Biochemist: The target is a DUF4303 domain-containing protein from Gimesia, with this sequence: MKEQHVIDYNSYYQRLLSGVRATWNDLRKSRPEESVYLFGLSTDSDTVVLSLFANTEEQFALENDSPEYPIEKWYVNEESELHRIGRAHMDDLEDEINRYVFEPESDDAFDDRKARLMQMFERVFVELDSEGLFGEGEMRHKVMLMLEIVDAGDEEWDSMIEVLKRINPPESVKEYLQLLEAMRESDD

The starting minibinder is: MKLPRAVVERLYEKYSRAMERQRERFRRDLEEYRRTGDEELLRRAIRELRFFESRNGRPLRLLRRLLR

This is the structural model for those sequences.
């Protein structure tokens, strides 16, 4: 008999979908007059963090120290209320993942768990977008959805850029991708 | 992209302060762990420190290169 929890991926996906949807709806209720341009999920290379985040044009304008040089547009300030949102919906899901972190895990089991979770994270955004949650037409173009691995190496970074392109219309990601091209310098 | 040096210095200072605030949160969590023995609190605090240091560190590394 195993002494450790095993993720029920079918149930987990449904709970994740519900939690992300609820987080967006709470954001829209709390900021009904603001223009959300960024909504995303940050995790790490071990996939043990579920950090939803967002930004609005209004919040960015208040916090941007250099409005002529909007390099910060795609990084939400840690002191912002939008830096980490939806904890009431996400913390149990994160805790469930973390039951595996303190147990021996073969490289194959780790790779399988990570692949399944990352696929689920992408599918959540695709499914919610198909429901029209993030708007339609021109309104959808104003929202960039993002899946981020904060400590990604070069290969993982390239993979996340491909995810970004898969979950968004080109119009939503154009400004961000242009910034990335202009900067080209990789993190160490 | 070409940024004036004064802008780069202001942004570097901003993200450096964010990094220091995250370390201070961890110190508070460590004190709470010492008082309570709450292993789950410690595990979460370590996880959050690593995550948010990585997240804040990305813009800092870019900005540091621009200052050299």
């Amino acid at each position: 008999m195993k002494e450790q929890h095993v993720i029920d991926y079918n149930s987990y996906y449904q709970r994740l979908l519900s939690g992300v949807r609820a987080t967006w709806n709470d954001l829209r209720k709390s900021r009904p007059e603001e223009s959300v341009y960024l909504f995303g999920l940050s995790t790490d290379s071990d996939t043990v963090v579920l950090s939803l985040f967002a930004n609005t044009e209004e919040q960015f304008a208040l916090e941007n120290d250099s409005p002529e040089y909007p390099i910060e547009k795609w990084y939400v300030n840690e002191e912002s209320e939008l830096h980490r949102i939806g904890r009431a919906h996400m913390d149990d899901l994160e805790d469930e993942i973390n039951r595996y972190v303190f147990e021996p895990e073969s490289d194959d089991a780790f790779d399988d768990r990570k692949a399944r979770l990352m696929q689920m994270f992408e599918r959540v955004f695709v499914e919610l977008d198909s429901e029209g949650l993030f708007g339609e037409g021109e309104m959808r173009h104003k929202v960039m959805l993002m899946l981020e691995i904060v400590d990604a190496g070069d290969e993982e970074w390239d993979s996340m850029i491909e995810v970004l392109k898969r979950i968004n219309p080109p119009e939503s990601v154009k400004e961000y991708l242009q910034l990335l091209e202009a900067m080209r310098e990789s993190d160490d | 992209m070409k940024l004036p040096r004064a802008v780069v210095e202001r942004l570097y200072e901003k993200y450096s302060r964010a990094m220091e605030r995250q370390r201070e949160r961890f110190r508070r969590d460590l004190e709470e762990y010492r008082r309570t023995g709450d292993e789950e609190l410690l595990r979460r605090a370590i996880r959050e420190l690593r995550f948010f240091e990585s997240r804040n560190g990305r813009p800092l590394r870019l900005l540091r290169r621009l200052l050299r």

Structural biologist: All structures and binding effects here are computed, and would need confirming by experiment.

Biochemist: Is the interaction likely to be reinforced by Arg58→His in the binder's second helix?

Structural biologist: No, it is likely undermined severely. Arg58 hydrogen-bonds to the backbone of target Val150 and lies against target Trp157. The mutant has no reliable modelled placement, perhaps because histidine is too short to do both.

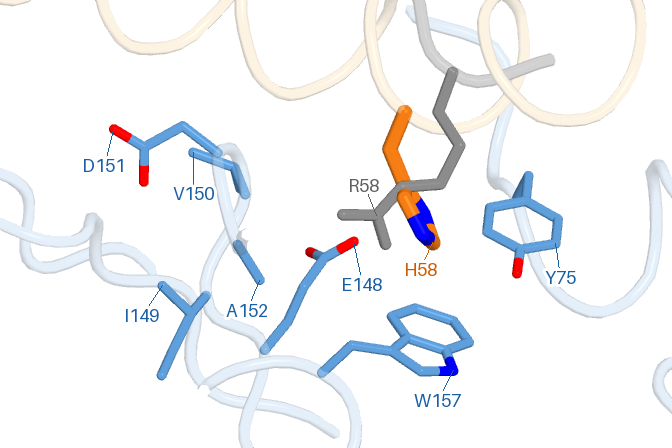
Arg58→His near target Val150 and Trp157, with the old side chain gray, the new one orange and target residues blue. Dashes in these pictures mark polar contacts in a single prediction; a bond that most other predictions lack is treated as absent in the text.

Biochemist: Does Phe51→Trp, in the same helix, improve or worsen binding?

Structural biologist: It is predicted to worsen it greatly. Phe51 nestles among the target's Ser42, Thr43, Val49, Ser51 and Val150. Tryptophan gives no dependable pose, suggesting its larger ring overfills this site.

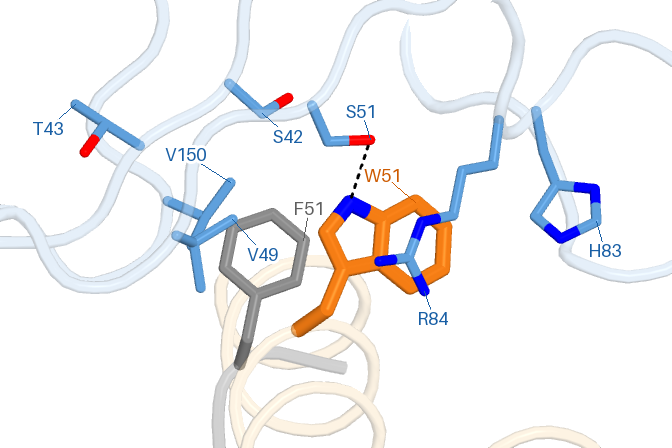
Phe51→Trp among target Ser42, Thr43, Val49, Ser51 and Val150.

Biochemist: Would a Pro59→Met mutant lose grip?

Structural biologist: No, its predicted grip tightens greatly, making it the running best. Both residues touch target Tyr75, while binder Leu62 gains contact with target Ile71. The contacts hardly explain so large a gain; removing a helix-disrupting proline from the second helix may help.

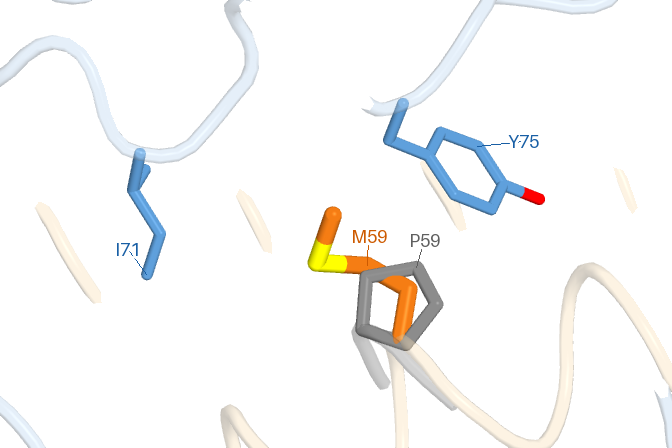
Pro59→Met beside target Ile71 and Tyr75.

Biochemist: After Ala18→Arg in the first helix, how well does it bind?

Structural biologist: Probably less well than the running best. Alanine touches target Glu78; arginine also reaches Glu79 and hydrogen-bonds to Asn77. Elsewhere, binder Met1 loses a backbone hydrogen bond to target Ala182 and binder Arg44 a salt bridge to target Asp91, possibly outweighing those gains.

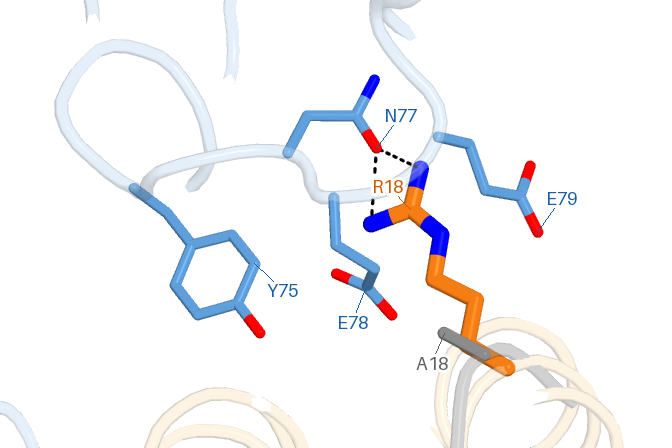
Ala18→Arg near target Asn77, Glu78 and Glu79.

Biochemist: Is Asn56→Leu, in the second helix, favourable or unfavourable?

Structural biologist: Favourable in the predictions, so it joins Met59 in the running best. Asparagine hydrogen-bonds to target Tyr75, whereas leucine rests against target Glu78. Binder Phe52 and Arg55 also engage Glu78, so better organisation around that glutamate may be the benefit.

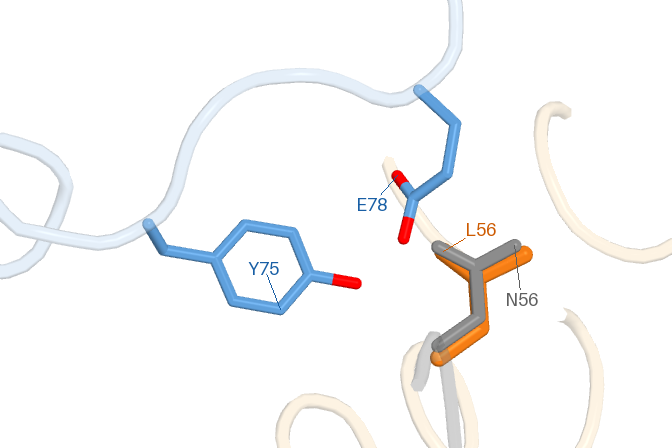
Asn56→Leu beside target Tyr75 and Glu78.

Biochemist: Are Pro4→Leu, Tyr15→Gln and Leu56→Lys together likely to reinforce the interaction?

Structural biologist: No, they likely weaken it drastically. Pro4, in the opening loop, touches target Tyr69. First-helix Tyr15 hydrogen-bonds to target Glu72 and leans on Tyr75, while Leu56 meets target Glu78. The mutant cannot be placed reliably, and no single mutation can be blamed.

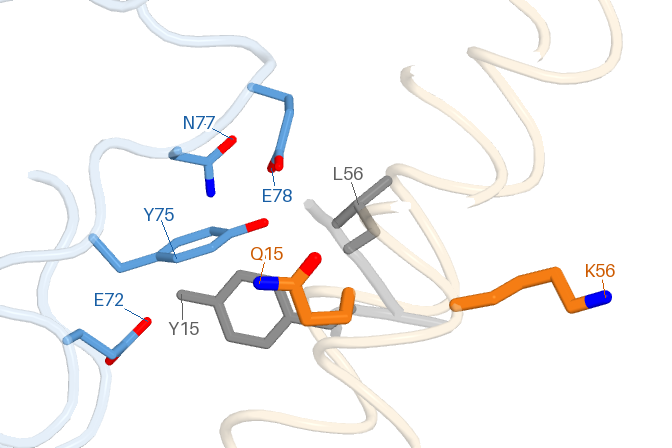
Tyr15→Gln and Leu56→Lys laid onto the earlier pose, near target Glu72, Tyr75 and Glu78.

Biochemist: Can you tell me whether Phe51→Ile improves or worsens binding?

Structural biologist: It worsens predicted binding sharply. Phenylalanine's contacts with target Ser42, Val49 and Val150 give way to an uncertain pose. With tryptophan also faring badly, the site seems to need phenylalanine's size and flat shape, beyond mere hydrophobicity.

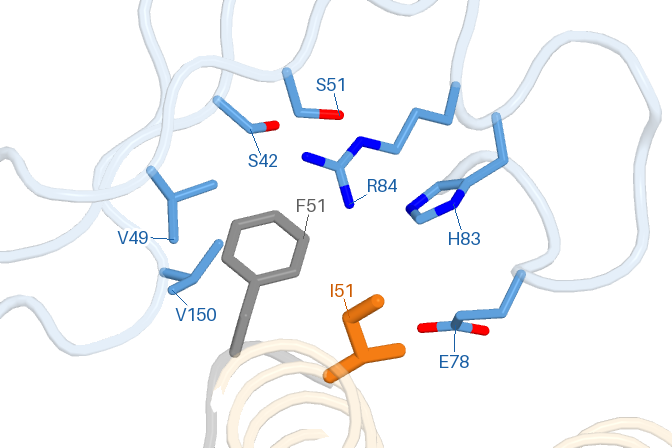
Phe51→Ile laid onto the earlier pose, near target Ser42, Val49 and Val150.

Biochemist: Would Arg55→Gln, in the second helix, loosen the grip?

Structural biologist: Yes, the predicted grip loosens greatly. On the target, Arg55 forms salt bridges with Glu78 and Glu148, hydrogen-bonds to the Val76 backbone and touches Tyr75 and Val150. Glutamine yields no trustworthy placement, plausibly because it cannot supply the positive charge.

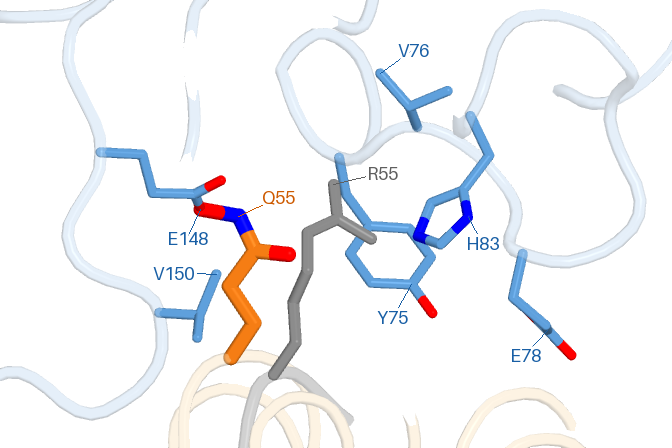
Arg55→Gln near target Val76, Glu78 and Glu148.

Biochemist: How well does it bind with Met1→Leu, Arg21→Lys and Leu56→Tyr?

Structural biologist: Probably less well than the running best. At the binder's tip, Leu1 keeps target Ala182 and gains Ser186, but drops methionine's contacts with Leu179 and Met183. First-helix Lys21 preserves the salt bridge to target Glu79. Tyr56 adds hydrogen bonds to target Glu78, while binder Arg55 loses its bridge there. That competition might matter, but the mutations' effects are entangled.

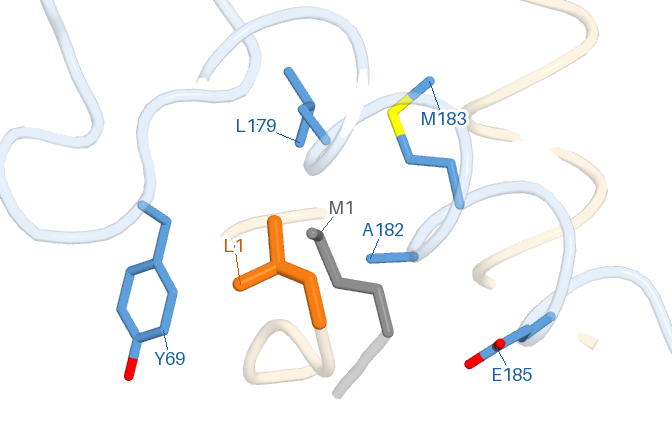
Met1→Leu near target Leu179, Ala182 and Met183.

Biochemist: Is Arg55→Val favourable or unfavourable?

Structural biologist: Strongly unfavourable, as modelled. Valine still touches target Tyr75 and Val150, but both salt bridges and the backbone hydrogen bond vanish. Nonpolar contact alone appears insufficient here.

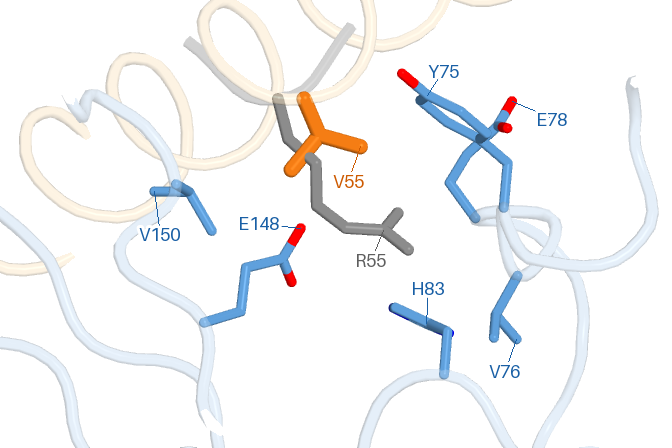
Arg55→Val near target Tyr75, Glu78, Glu148 and Val150.

Biochemist: Is Leu11→Tyr, in the first helix, likely to strengthen the interaction?

Structural biologist: No, it likely weakens it substantially. Leucine touches target Glu72; tyrosine adds Ser66, Ile71 and a hydrogen bond to the Tyr69 backbone. However, binder Leu3, Lys14 and Leu66 each lose a contact, so the bulkier ring may disturb the surrounding fit.

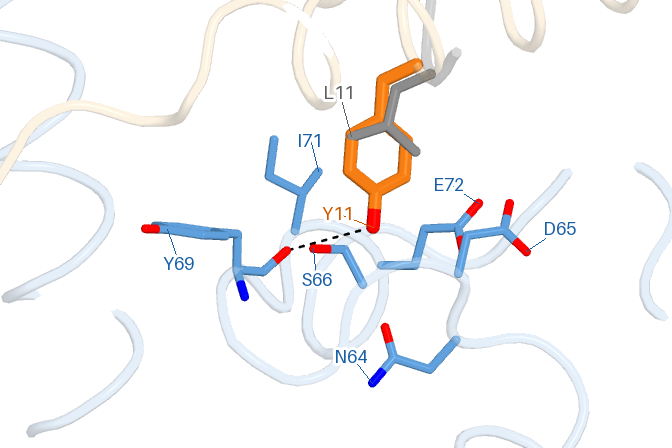
Leu11→Tyr among target Ser66, Tyr69, Ile71 and Glu72.

Biochemist: Does Leu11→Arg improve or worsen binding?

Structural biologist: It is expected to worsen it markedly. Although leucine's partner, target Glu72, is acidic, arginine produces no convincing pose. Both larger replacements fare badly, suggesting limited room.

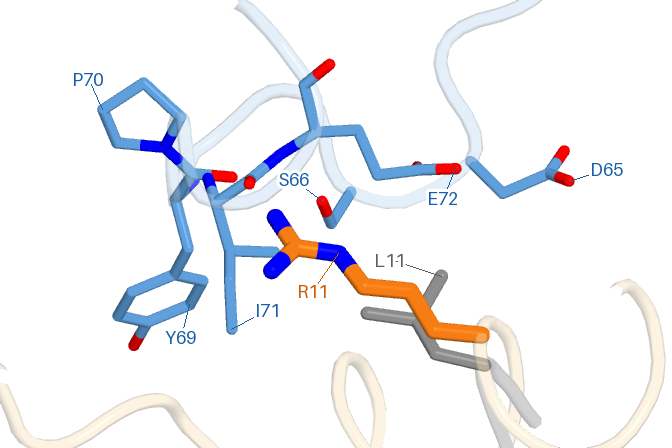
Leu11→Arg laid onto the earlier pose, near target Asp65 and Glu72.

Biochemist: Would a mutant with Ser54→Ala, Leu66→Phe and Arg68→Lys lose grip?

Structural biologist: No, its predicted grip stays about the same, and the running best stands. In the second helix, Ala54 keeps serine's contacts with target Val150 and Asp151, while Phe66 trades target Met183 for Ser186. Neither residue at the binder's terminal position 68 engages the target consistently.

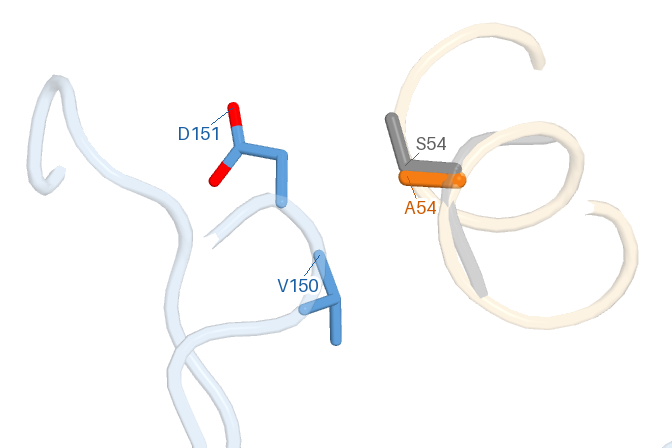
Ser54→Ala beside target Val150 and Asp151.

Biochemist: After Arg55→Met, how well does it bind?

Structural biologist: Probably far less well. The modelled binder adopts a different pose, with methionine merely touching target Glu78 and arginine's salt bridges gone. A long side chain without the charge seems inadequate.

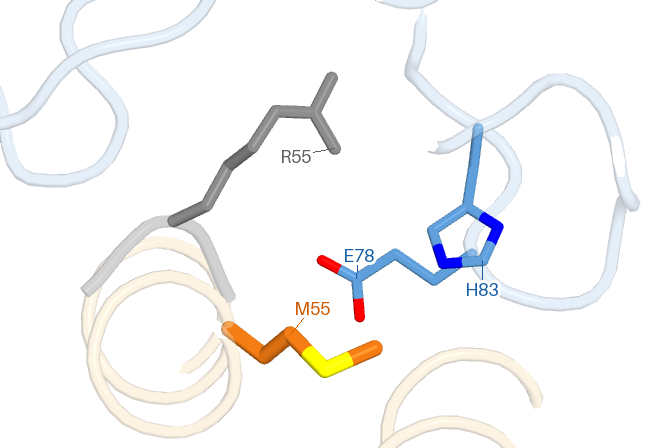
Arg55→Met near target Glu78 and His83, with the old binder laid onto the new pose.

Biochemist: Are Arg10→Met, Lys14→Glu and Arg47→Val together favourable or unfavourable?

Structural biologist: Very unfavourable in the predictions. In the first helix, Met10 gives up a hydrogen bond to the target's Asp65 backbone and only grazes Ser66. Glu14 loses lysine's salt bridges to target Asp65 and Glu72. In the second helix, Val47 still touches target Asn98, but loses the hydrogen bond to it, the Glu94 salt bridge and the contacts with Val48 and Val49. Stripping positive charge from an acidic interface is a plausible cause, though the individual shares are unknown.

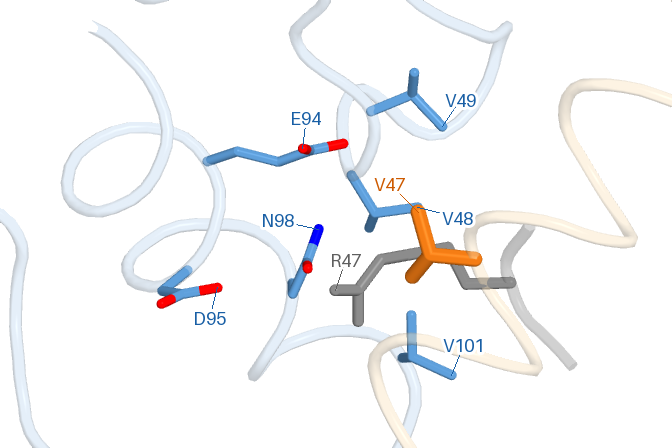
Arg47→Val near target Val48, Val49, Glu94 and Asn98.

Biochemist: Is the interaction likely to be reinforced by Ala18→Leu, Ser54→Ala and Arg55→Lys?

Structural biologist: Yes, likely reinforced, and all three enter the running best. Leu18 reaches target Asn77 and Glu79, where alanine now has no consistent partner. Ala54 retains target Val150 and Asp151. Lys55 loses the bridge to target Glu148 but keeps the Glu78 bridge and the Val76 backbone hydrogen bond. Retaining the charge may be why lysine is tolerated, but none of the three can be credited alone.

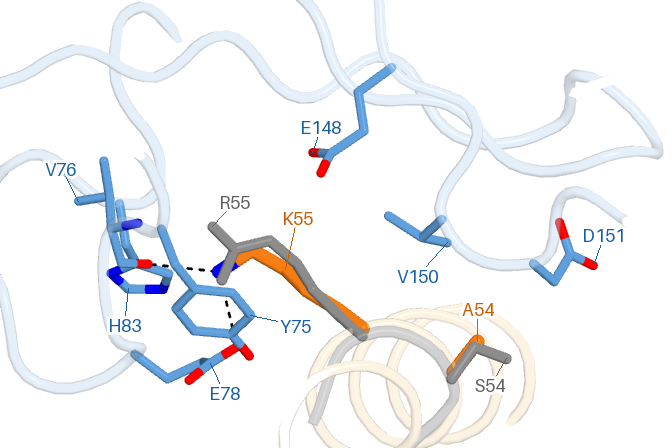
Arg55→Lys and Ser54→Ala near target Val76, Glu78, Glu148, Val150 and Asp151.

Biochemist: Which design is best overall?

Structural biologist: That mutant, carrying Ala18→Leu, Ser54→Ala, Arg55→Lys, Asn56→Leu and Pro59→Met. It has a confidently modelled interface and is predicted to bind far better than the start. Its sequence is: MKLPRAVVERLYEKYSRLMERQRERFRRDLEEYRRTGDEELLRRAIRELRFFEAKLGRMLRLLRRLLR

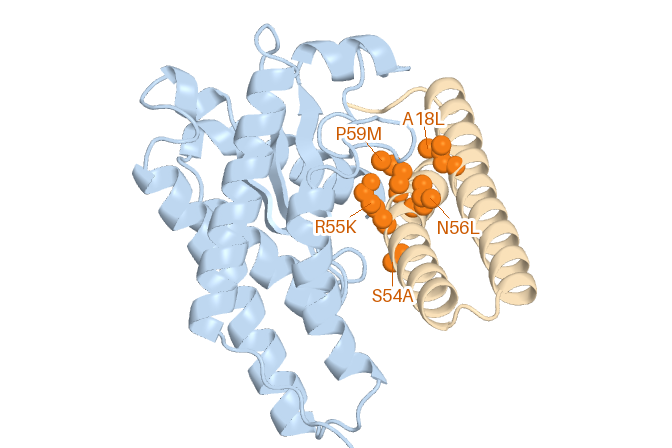
The final complex, with the target pale blue, the binder pale orange and side chains that differ from the start as orange spheres.

Biochemist: What does this target want from a binder?

Structural biologist: The predictions favour a second helix that combines close fit with positive charge: phenylalanine at 51 against target Val49 and Val150, arginine or lysine at 55 by target Glu78, and arginine at 58 reaching the target's Val150 backbone and Trp157. They prefer leucine to asparagine at 56, and methionine to proline at 59, beside target Tyr75.

In the first helix, they favour Leu11 against target Glu72. Binder Tyr15, Leu18 and the salt-bridging Lys14 and Arg47 also look worth keeping, though that evidence comes from combined mutations.

They disfavour tryptophan or isoleucine at 51, uncharged residues at 55, histidine at 58, larger residues at 11 and arginine at 18. Extra contacts from one side chain do not appear to help when other binder residues lose theirs.